A phenylalanine on one of the target's helices sat at the centre of this site, with the nanobody's framework and CDR3 gathered around it. The target was a nucleotidyltransferase domain-containing protein from Acidobacteriota. Structures and binding outcomes alike were computed, not measured.

Target: MPAETYEKIVALCRKYRIRELSLFGSRVRGDFNDASDYDFLVDFFPDARIGLFEFSGIQIELQDMLGHRVDLVPKIGLKPIIKNRVLSEAKIIYEG

Starting nanobody: QVQLQESGGGLVQAGGSLRLSCAAAGRTFSITDMGWFRQAPGKEREFVGTMSRDGEYEYYADSVKGRFIISRDNAKNTVYLQMNSLKPEDTAVYYCAAEILGPRTLDYTIYWGQGTQVTVSS

Modelled complex:
Amino acid sequence: MPAETYEKIVALCRKYRIRELSLFGSRVRGDFNDASDYDFLVDFFPDARIGLFEFSGIQIELQDMLGHRVDLVPKIGLKPIIKNRVLSEAKIIYEG
Amino acid sequence: QVQLQESGGGLVQAGGSLRLSCAAAGRTFSITDMGWFRQAPGKEREFVGTMSRDGEYEYYADSVKGRFIISRDNAKNTVYLQMNSLKPEDTAVYYCAAEILGPRTLDYTIYWGQGTQVTVSS
């Protein structure tokens, strides 16, 4: 990831009170191509009251920064059937 | 409970403009984030744009950026969608939506309007 893009992601994480942002899926496993989506796992500080509209906005901002479709998945919303797999492969890219 | 009523839909030629209104009933308008969605025949309802109650943030879908503008008039309990440079692809039923946040992150309720038809002829 280019340093300029990473700096923008860090600023976004601070803006929205993100505690942890991780990359998972094909971009971590190495089975991606240049057209592949980015899969992010996000965890917010307890005092961040983020709703659907603002959450969708964060996803749009990330897509603008990366130039690819982004799937932003909240850690508290992980379904039990995939939780262990996602957490085991996730690579932390930001901690607040 | 929030009740929403859209108006201002109609038939317009491609390249034209149309302004939608969404009137909210009750005292909760000033504390609600507002959004616009649309649904074309045979398609899923899609996000158009949103504006926070205090104007701190607004977001638009890529397909409408630079053409659609959301505004609020809190004195009239009304949110607007100004639609410019309309294309046939914008043909859809447009829905106003209000979001009430719960105490936790991603704990919310969405209230929907009845919808107003927008048809853009080529």
């Amino acid at each position: 990831m280019p340093a300029e893009t990473y700096e923008k992601i860090v600023a976004l994480c601070r803006k929205y009170r993100i505690r942890e942002l991780s990359l998972f899926g094909s971009r971590v496993r190495g089975d991606f191509n240049d057209a592949s989506d980015y899969d992010f796992l996000v965890d917010f500080f307890p005092d961040a009251r983020i709703g659907l509209f603002e959450f969708s906005g964060i996803q749009i901002e990330l897509q603008d920064m990366l130039g690819h479709r982004v799937d932003l998945v909240p850690k508290i919303g992980l379904k039990p059937i995939i939780k262990n797999r996602v957490l085991s492969e996730a690579k932390i890219i930001y901690e607040g | 409970q929030v009740q929403l009523q859209e108006s201002g839909g109609g038939l317009v030629q491609a390249g034209g403009s149309l302004r939608l209104s969404c009137a909210a009933a009750g005292r909760t308008f000033s504390i609600t984030d507002m959004g616009w969605f649309r649904q074309a025949p045979g398609k899923e309802r899609e996000f158009v744009g949103t504006m926070s109650r205090d104007g701190e943030y607004e977001y638009y879908a890529d397909s409408v950026k630079g053409r659609f503008i959301i505004s609020r008039d809190n004195a009239k309990n009304t949110v607007y969608l100004q639609m410019n440079s309309l294309k046939p692809e914008d043909t859809a039923v447009y829905y106003c939506a209000a979001e009430i946040l719960g105490p936790r992150t991603l704990d919310y309720t969405i209230y929907w309007g009845q919808g107003t038809q927008v048809t853009v002829s080529s």

Numbering is sequential along each chain, not by an antibody scheme. Mutations are always the nanobody's, and the residues they touch are the target's.

Initially, nanobody F37, T50, E99 and I110 surrounded that phenylalanine, target F53. CDR3 followed the target's F44–G51 stretch, while CDR2 faced the helix carrying E54 and E61.

## Round 1: L106W, Y108F

In CDR3, L106 lay against target F55 and P74, and Y108 against G51 and L52. The pair was predicted to be helpful and was carried forward. W106 kept its backbone hydrogen bond with I50 and extended its side-chain contacts to F44, I50 and I76, while F108 kept the tyrosine's partners. The indole probably filled this hydrophobic patch better, though neither mutation was tested alone.

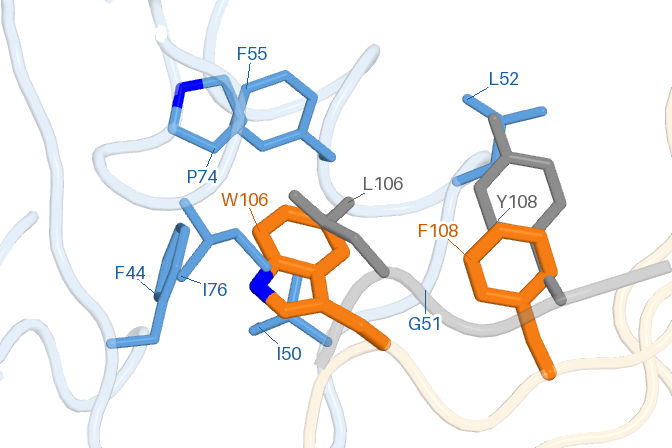
L106W and Y108F near target F44, I50, L52 and F55, with old side chains gray, new ones orange and target residues blue. Here and below, any dashes link polar atoms that lie close in one sampled model; the text follows the consensus of the predictions, so the two can differ.

## Round 2: A97V, E99L, G102Y, T105Y

A97 grazed target F53. E99 hydrogen-bonded to the backbone of L52 and F53, G102 to R49, and T105 along the F45–R49 backbone. These CDR3 mutations were predicted to be very harmful, leaving no reliable binding pose. Leucine cannot replace the glutamate's side-chain hydrogen bonds, and the tyrosines may have crowded the loop.

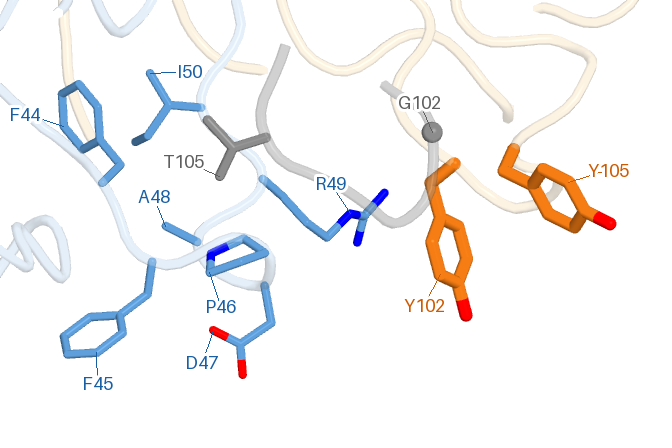
T105Y and G102Y, overlaid on the earlier pose, beside target F44–I50.

## Round 3: G35L, P103I

G35 in CDR1 only brushed target F53, as P103 in CDR3 did P46 and R49. The prediction was strongly harmful, and the complex could not be modelled confidently. Leucine may have taken space needed by F53, or losing proline may have loosened CDR3.

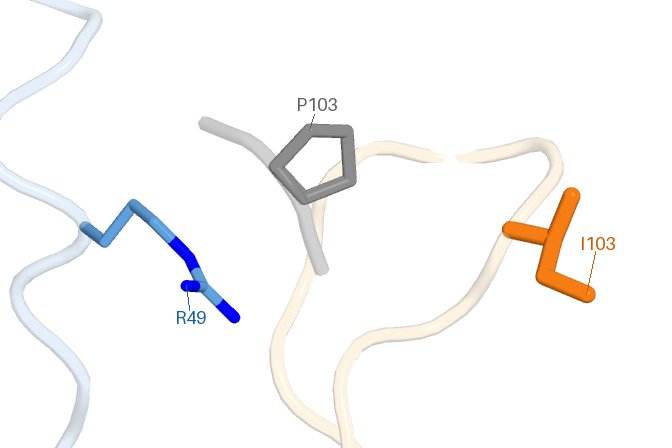
P103I, overlaid on the earlier pose, near target R49.

## Round 4: R104M, I110A

R104 rested on target P46, and I110 on L52. Replacing them was predicted to be harmful. Methionine still reached P46, but alanine made no lasting contact, and nanobody E99 lost its hydrogen bond to F53. Stripping hydrophobic cover from L52 seemed the likelier cost.

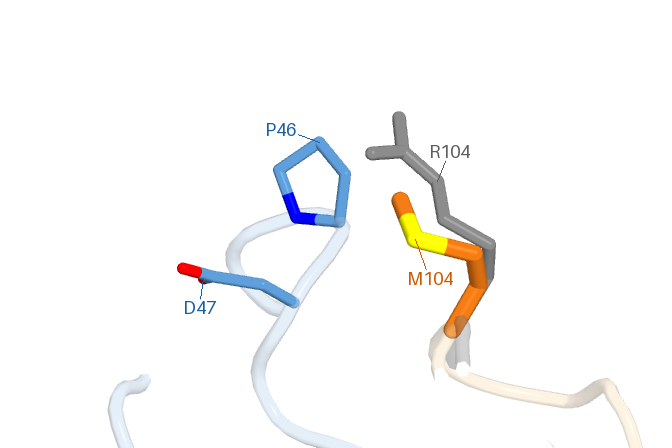
R104M beside target P46 and D47.

## Round 5: L101S, P103Y, T105Y, W106L

L101 made a backbone hydrogen bond to target R49, P103 skimmed that loop, T105 lay along it, and W106 covered the hydrophobic patch. Together the mutations were predicted to be very harmful, with no credible pose. Leucine at 106 had supported a modelled complex at the start, so its return alone was an unlikely explanation.

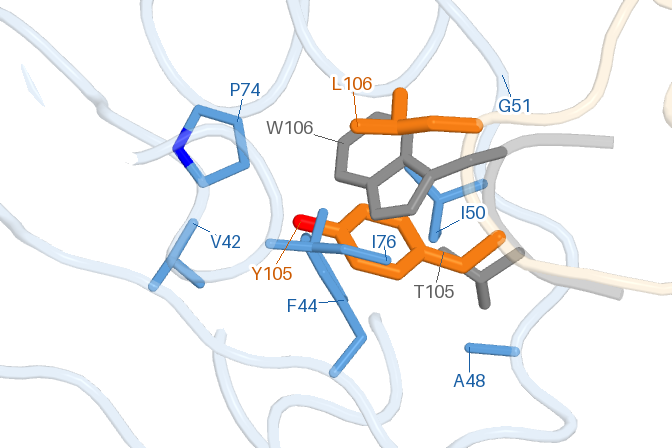
T105Y and W106L near target F44, A48, I50 and P74.

## Round 6: W106G, F108Y

W106 contacted target F44, I50, F55, P74 and I76, while F108 covered G51 and L52. This combination was predicted to be severely harmful. Y108 kept the same partners, but G106 retained only the backbone bond with I50, and nanobody L101 and T105 lost hydrogen bonds to the target loop. The indole had probably been anchoring its neighbours too.

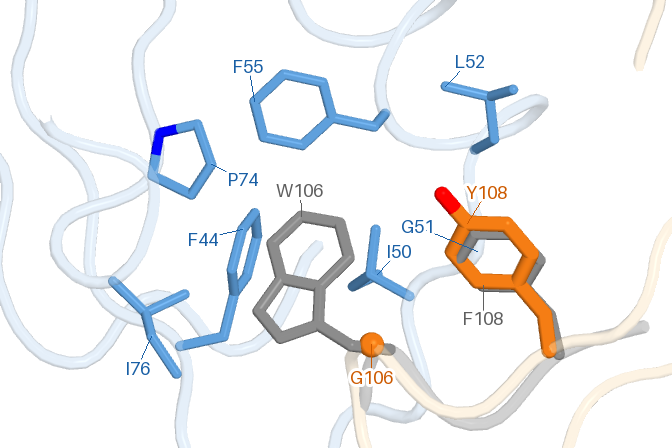
W106G and F108Y near target F44, I50, L52 and F55.

## Round 7: T50V, R104K

T50 in CDR2 touched target F53, and R104 touched P46. The pair was predicted to be harmless but no improvement, and was not kept. Valine, shaped much like threonine, still met F53, while lysine only grazed P46 and R49. Neither the hydroxyl nor the guanidinium appeared essential.

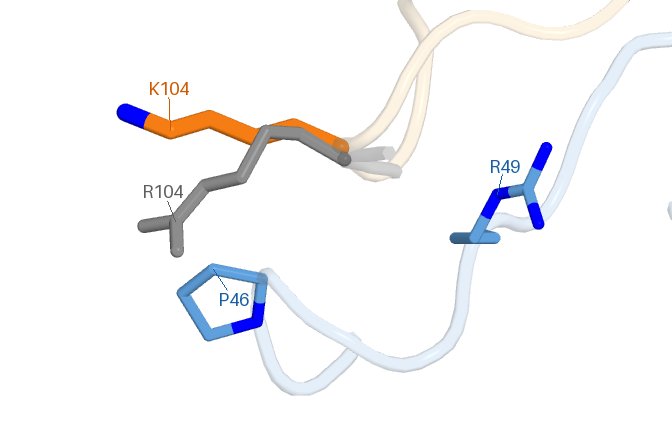
R104K near target P46 and R49.

## Round 8: G35L, Y59N, R104Y, F108W

G35 sat near target F53, and Y59 in CDR2 lay along the helix, hydrogen-bonding to Y16 and E61. R104 met P46, and F108 met G51 and L52. The set was predicted to be very harmful and gave no trustworthy pose. G35L was shared with round 3, making it a suspect without isolating it.

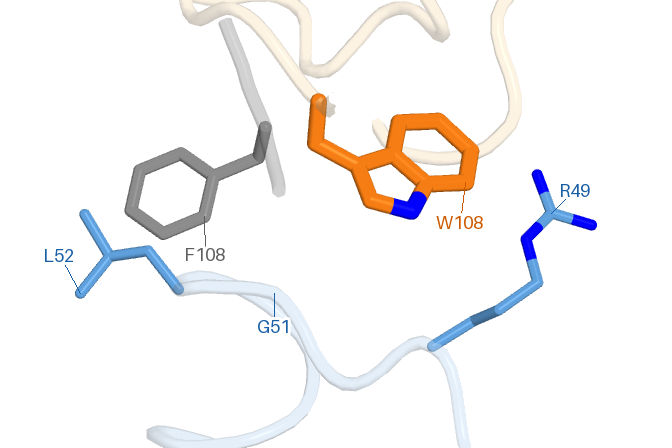
F108W, overlaid on the earlier pose, near target R49, G51 and L52.

## Round 9: F108L, I110L

F108 and I110 both leaned on target L52, with F108 also covering G51. The double leucine was predicted to be harmful. L108 kept its partners and L110 added F53, although nanobody Y59 lost contact with I60. The contacts did not clearly explain the result; a flat ring may simply sit better over glycine's exposed backbone.

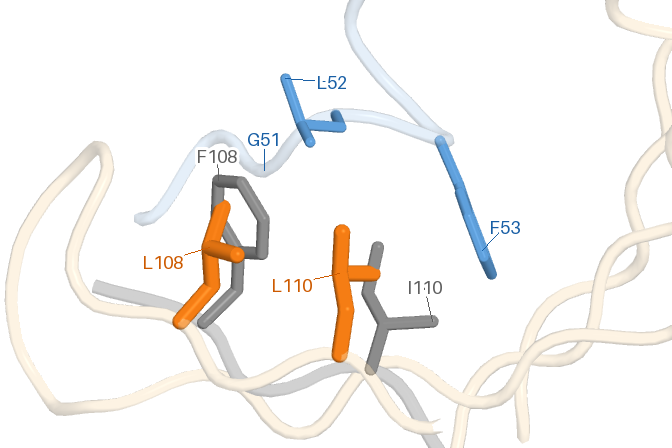
F108L and I110L beside target G51, L52 and F53.

## Round 10: G35F, G102E, T105M, I110W

G35 bordered target F53, G102 and T105 hydrogen-bonded to the target loop, and I110 touched L52. Changing them together was predicted to be highly harmful, and no dependable pose emerged. Every replacement was larger, so crowding was plausible, though its location was unclear.

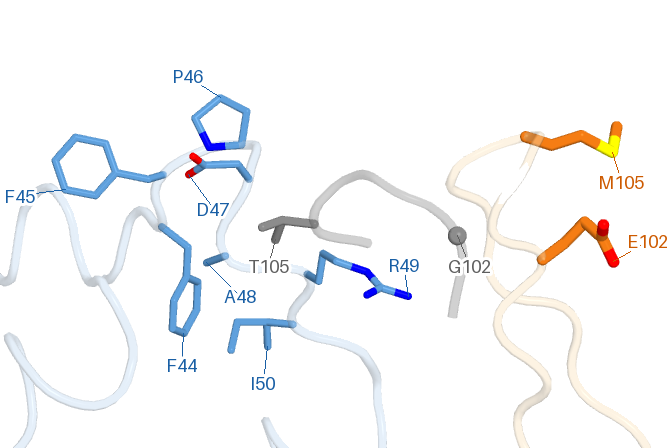
T105M and G102E, overlaid on the earlier pose, along target F44–I50.

## Round 11: G102N, W106G

G102 bonded through its backbone to target R49, and W106 filled the patch around F55. The predicted effect was very harmful, with no convincing pose. As in round 6, removing the indole probably deprived CDR3 of its anchor, and asparagine may have added strain.

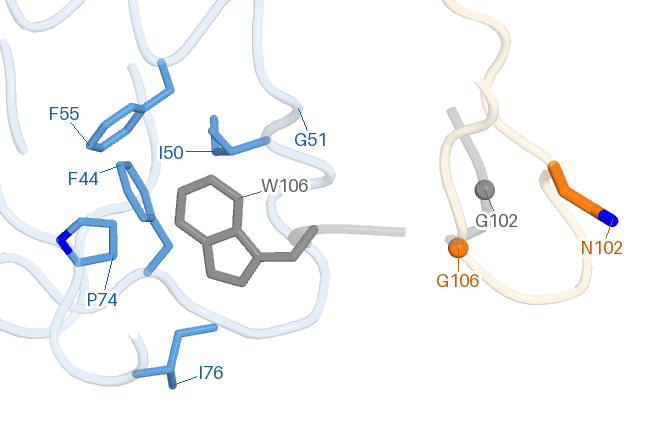
W106G and G102N, overlaid on the earlier pose, near target F44, I50 and F55.

## Round 12: Y59H, P103E, T105V, I110L

Y59 hydrogen-bonded to target Y16 and E61, P103 skimmed P46 and R49, T105 bonded along the loop backbone, and I110 touched L52. The set was predicted to be helpful and became the best design so far. H59 kept the E61 bond, E103 stayed peripheral, and L110 added F53. V105 nestled against F44, P46, A48 and I50, with backbone bonds to P46 and A48, suggesting that shape mattered more there than a hydroxyl. Credit could not be divided, but leucine's acceptance at 110 cast further suspicion on F108L in round 9.

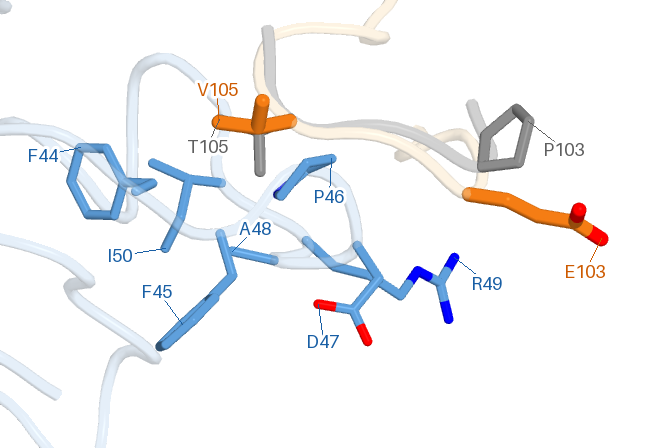
T105V and P103E along target F44–I50.

## Round 13: Y57W, F108I

Y57 in CDR2 now only brushed target K15, while F108 covered G51 and L52. These mutations were predicted to be very harmful. Yet W57 gained contacts with Y16, F53 and E54, and I108 kept its partners. Nanobody D33 lost touch with F53, and H59 with I60. The contacts gave no clear explanation, although losing the ring at 108 had again accompanied a decline.

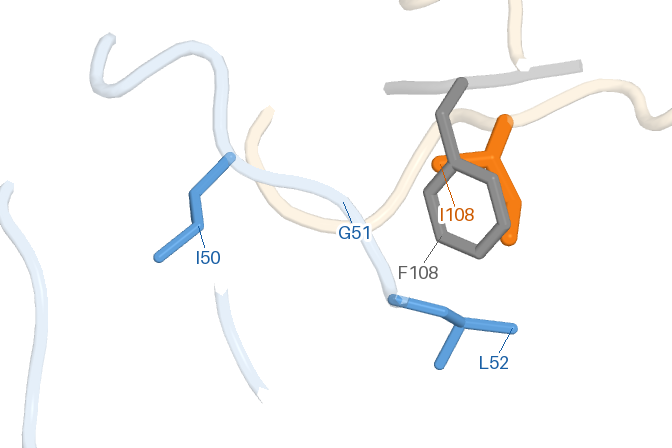
F108I beside target I50, G51 and L52.

## Round 14: Y57R, L101H, G102A, D107V

Y57 grazed target K15 and D107 grazed I50. L101 and G102 made backbone hydrogen bonds to R49, with L101 also touching E54. The combination was predicted to be strongly harmful. R57 formed a salt bridge with E54, but both backbone bonds to R49 disappeared, and A102 and V107 had no stable contacts. Loosening the grip on the loop probably outweighed the new charge pair.

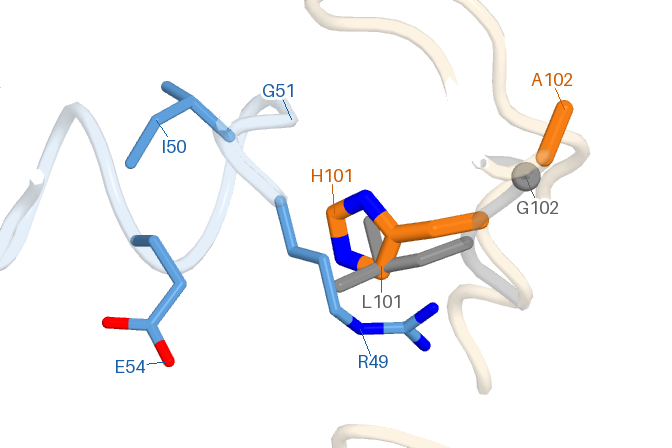
L101H and G102A near target R49, I50 and E54.

## Round 15: D33G, Y57N

D33 in CDR1 touched target F53 and sat close to the like-charged E54, while Y57 hardly met K15. The pair was predicted to be helpful and was carried forward. Glycine removed that acidic neighbour while still brushing F53, and N57 hydrogen-bonded to K15. Relieved repulsion, the new bond or both could have been responsible.

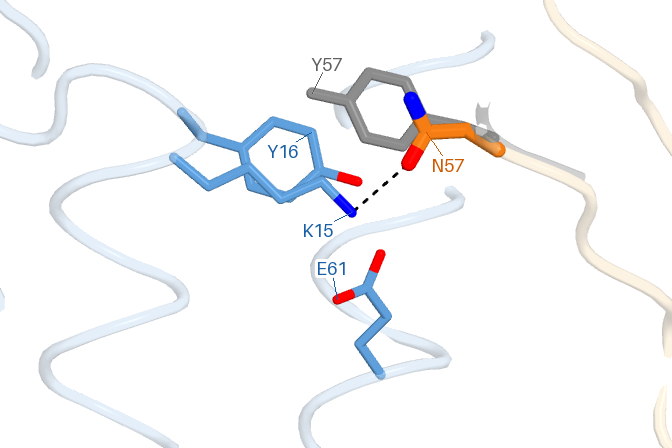
Y57N near target K15, Y16 and E61.

## Round 16: H59T, G102W

H59 lay against target G57, I60 and E61, hydrogen-bonding to the last, and G102 bonded to R49. These substitutions were predicted to be harmful. W102 preserved the backbone bond, so bulk there did not necessarily break it. T59 kept G57 and I60 but lost E61, probably being too short to reach.

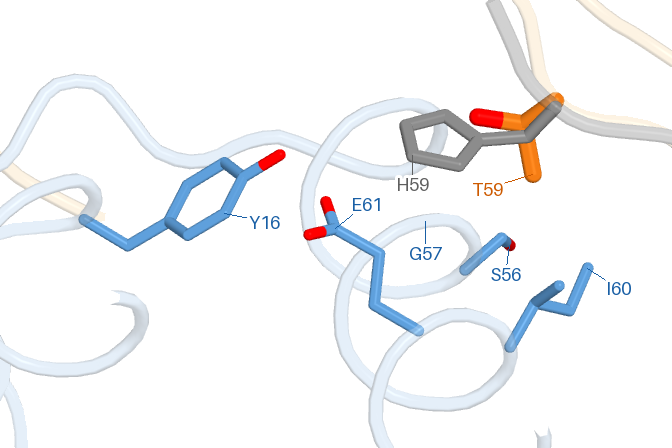
H59T near target G57, I60 and E61.

## What the target wants

The best design overall came from round 15 and carried D33G, Y57N, Y59H, P103E, T105V, L106W, Y108F and I110L. Its interface was modelled confidently, and its predicted binding was far better than the start's.

Final nanobody: QVQLQESGGGLVQAGGSLRLSCAAAGRTFSITGMGWFRQAPGKEREFVGTMSRDGENEHYADSVKGRFIISRDNAKNTVYLQMNSLKPEDTAVYYCAAEILGERVWDFTLYWGQGTQVTVSS

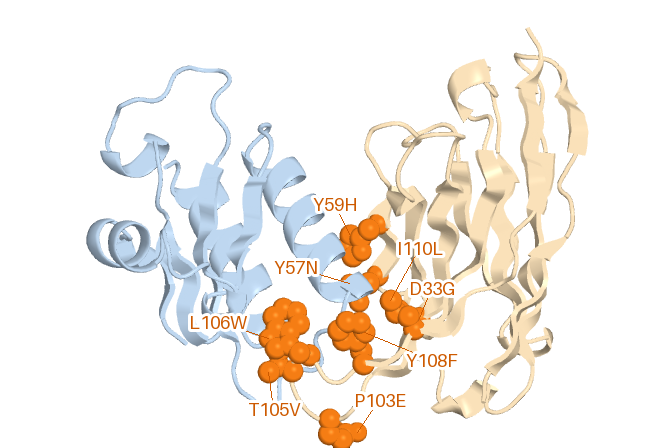
The final complex, with the target pale blue, the nanobody pale orange and side chains differing from the start as orange spheres.

The predictions favored a hydrophobic CDR3 held by backbone hydrogen bonds. That meant tryptophan at 106 for the target's F44/F55/P74 patch, compact valine or threonine at 105, phenylalanine at 108 over G51, and leucine or isoleucine at 110 against L52. They also favored keeping nanobody E99 bonded to the L52–F53 backbone, and positions 101 and 102 bonded to R49.

At the edges, the preferred designs had a small polar residue at 57 for target K15, a hydrogen-bonding ring at 59 for E61, and no acid at 33 beside E54. Although the mutations always came in groups, the predictions argued against bulk at 35 or 105, an aliphatic side chain at 108, and cutting back 106 or 110.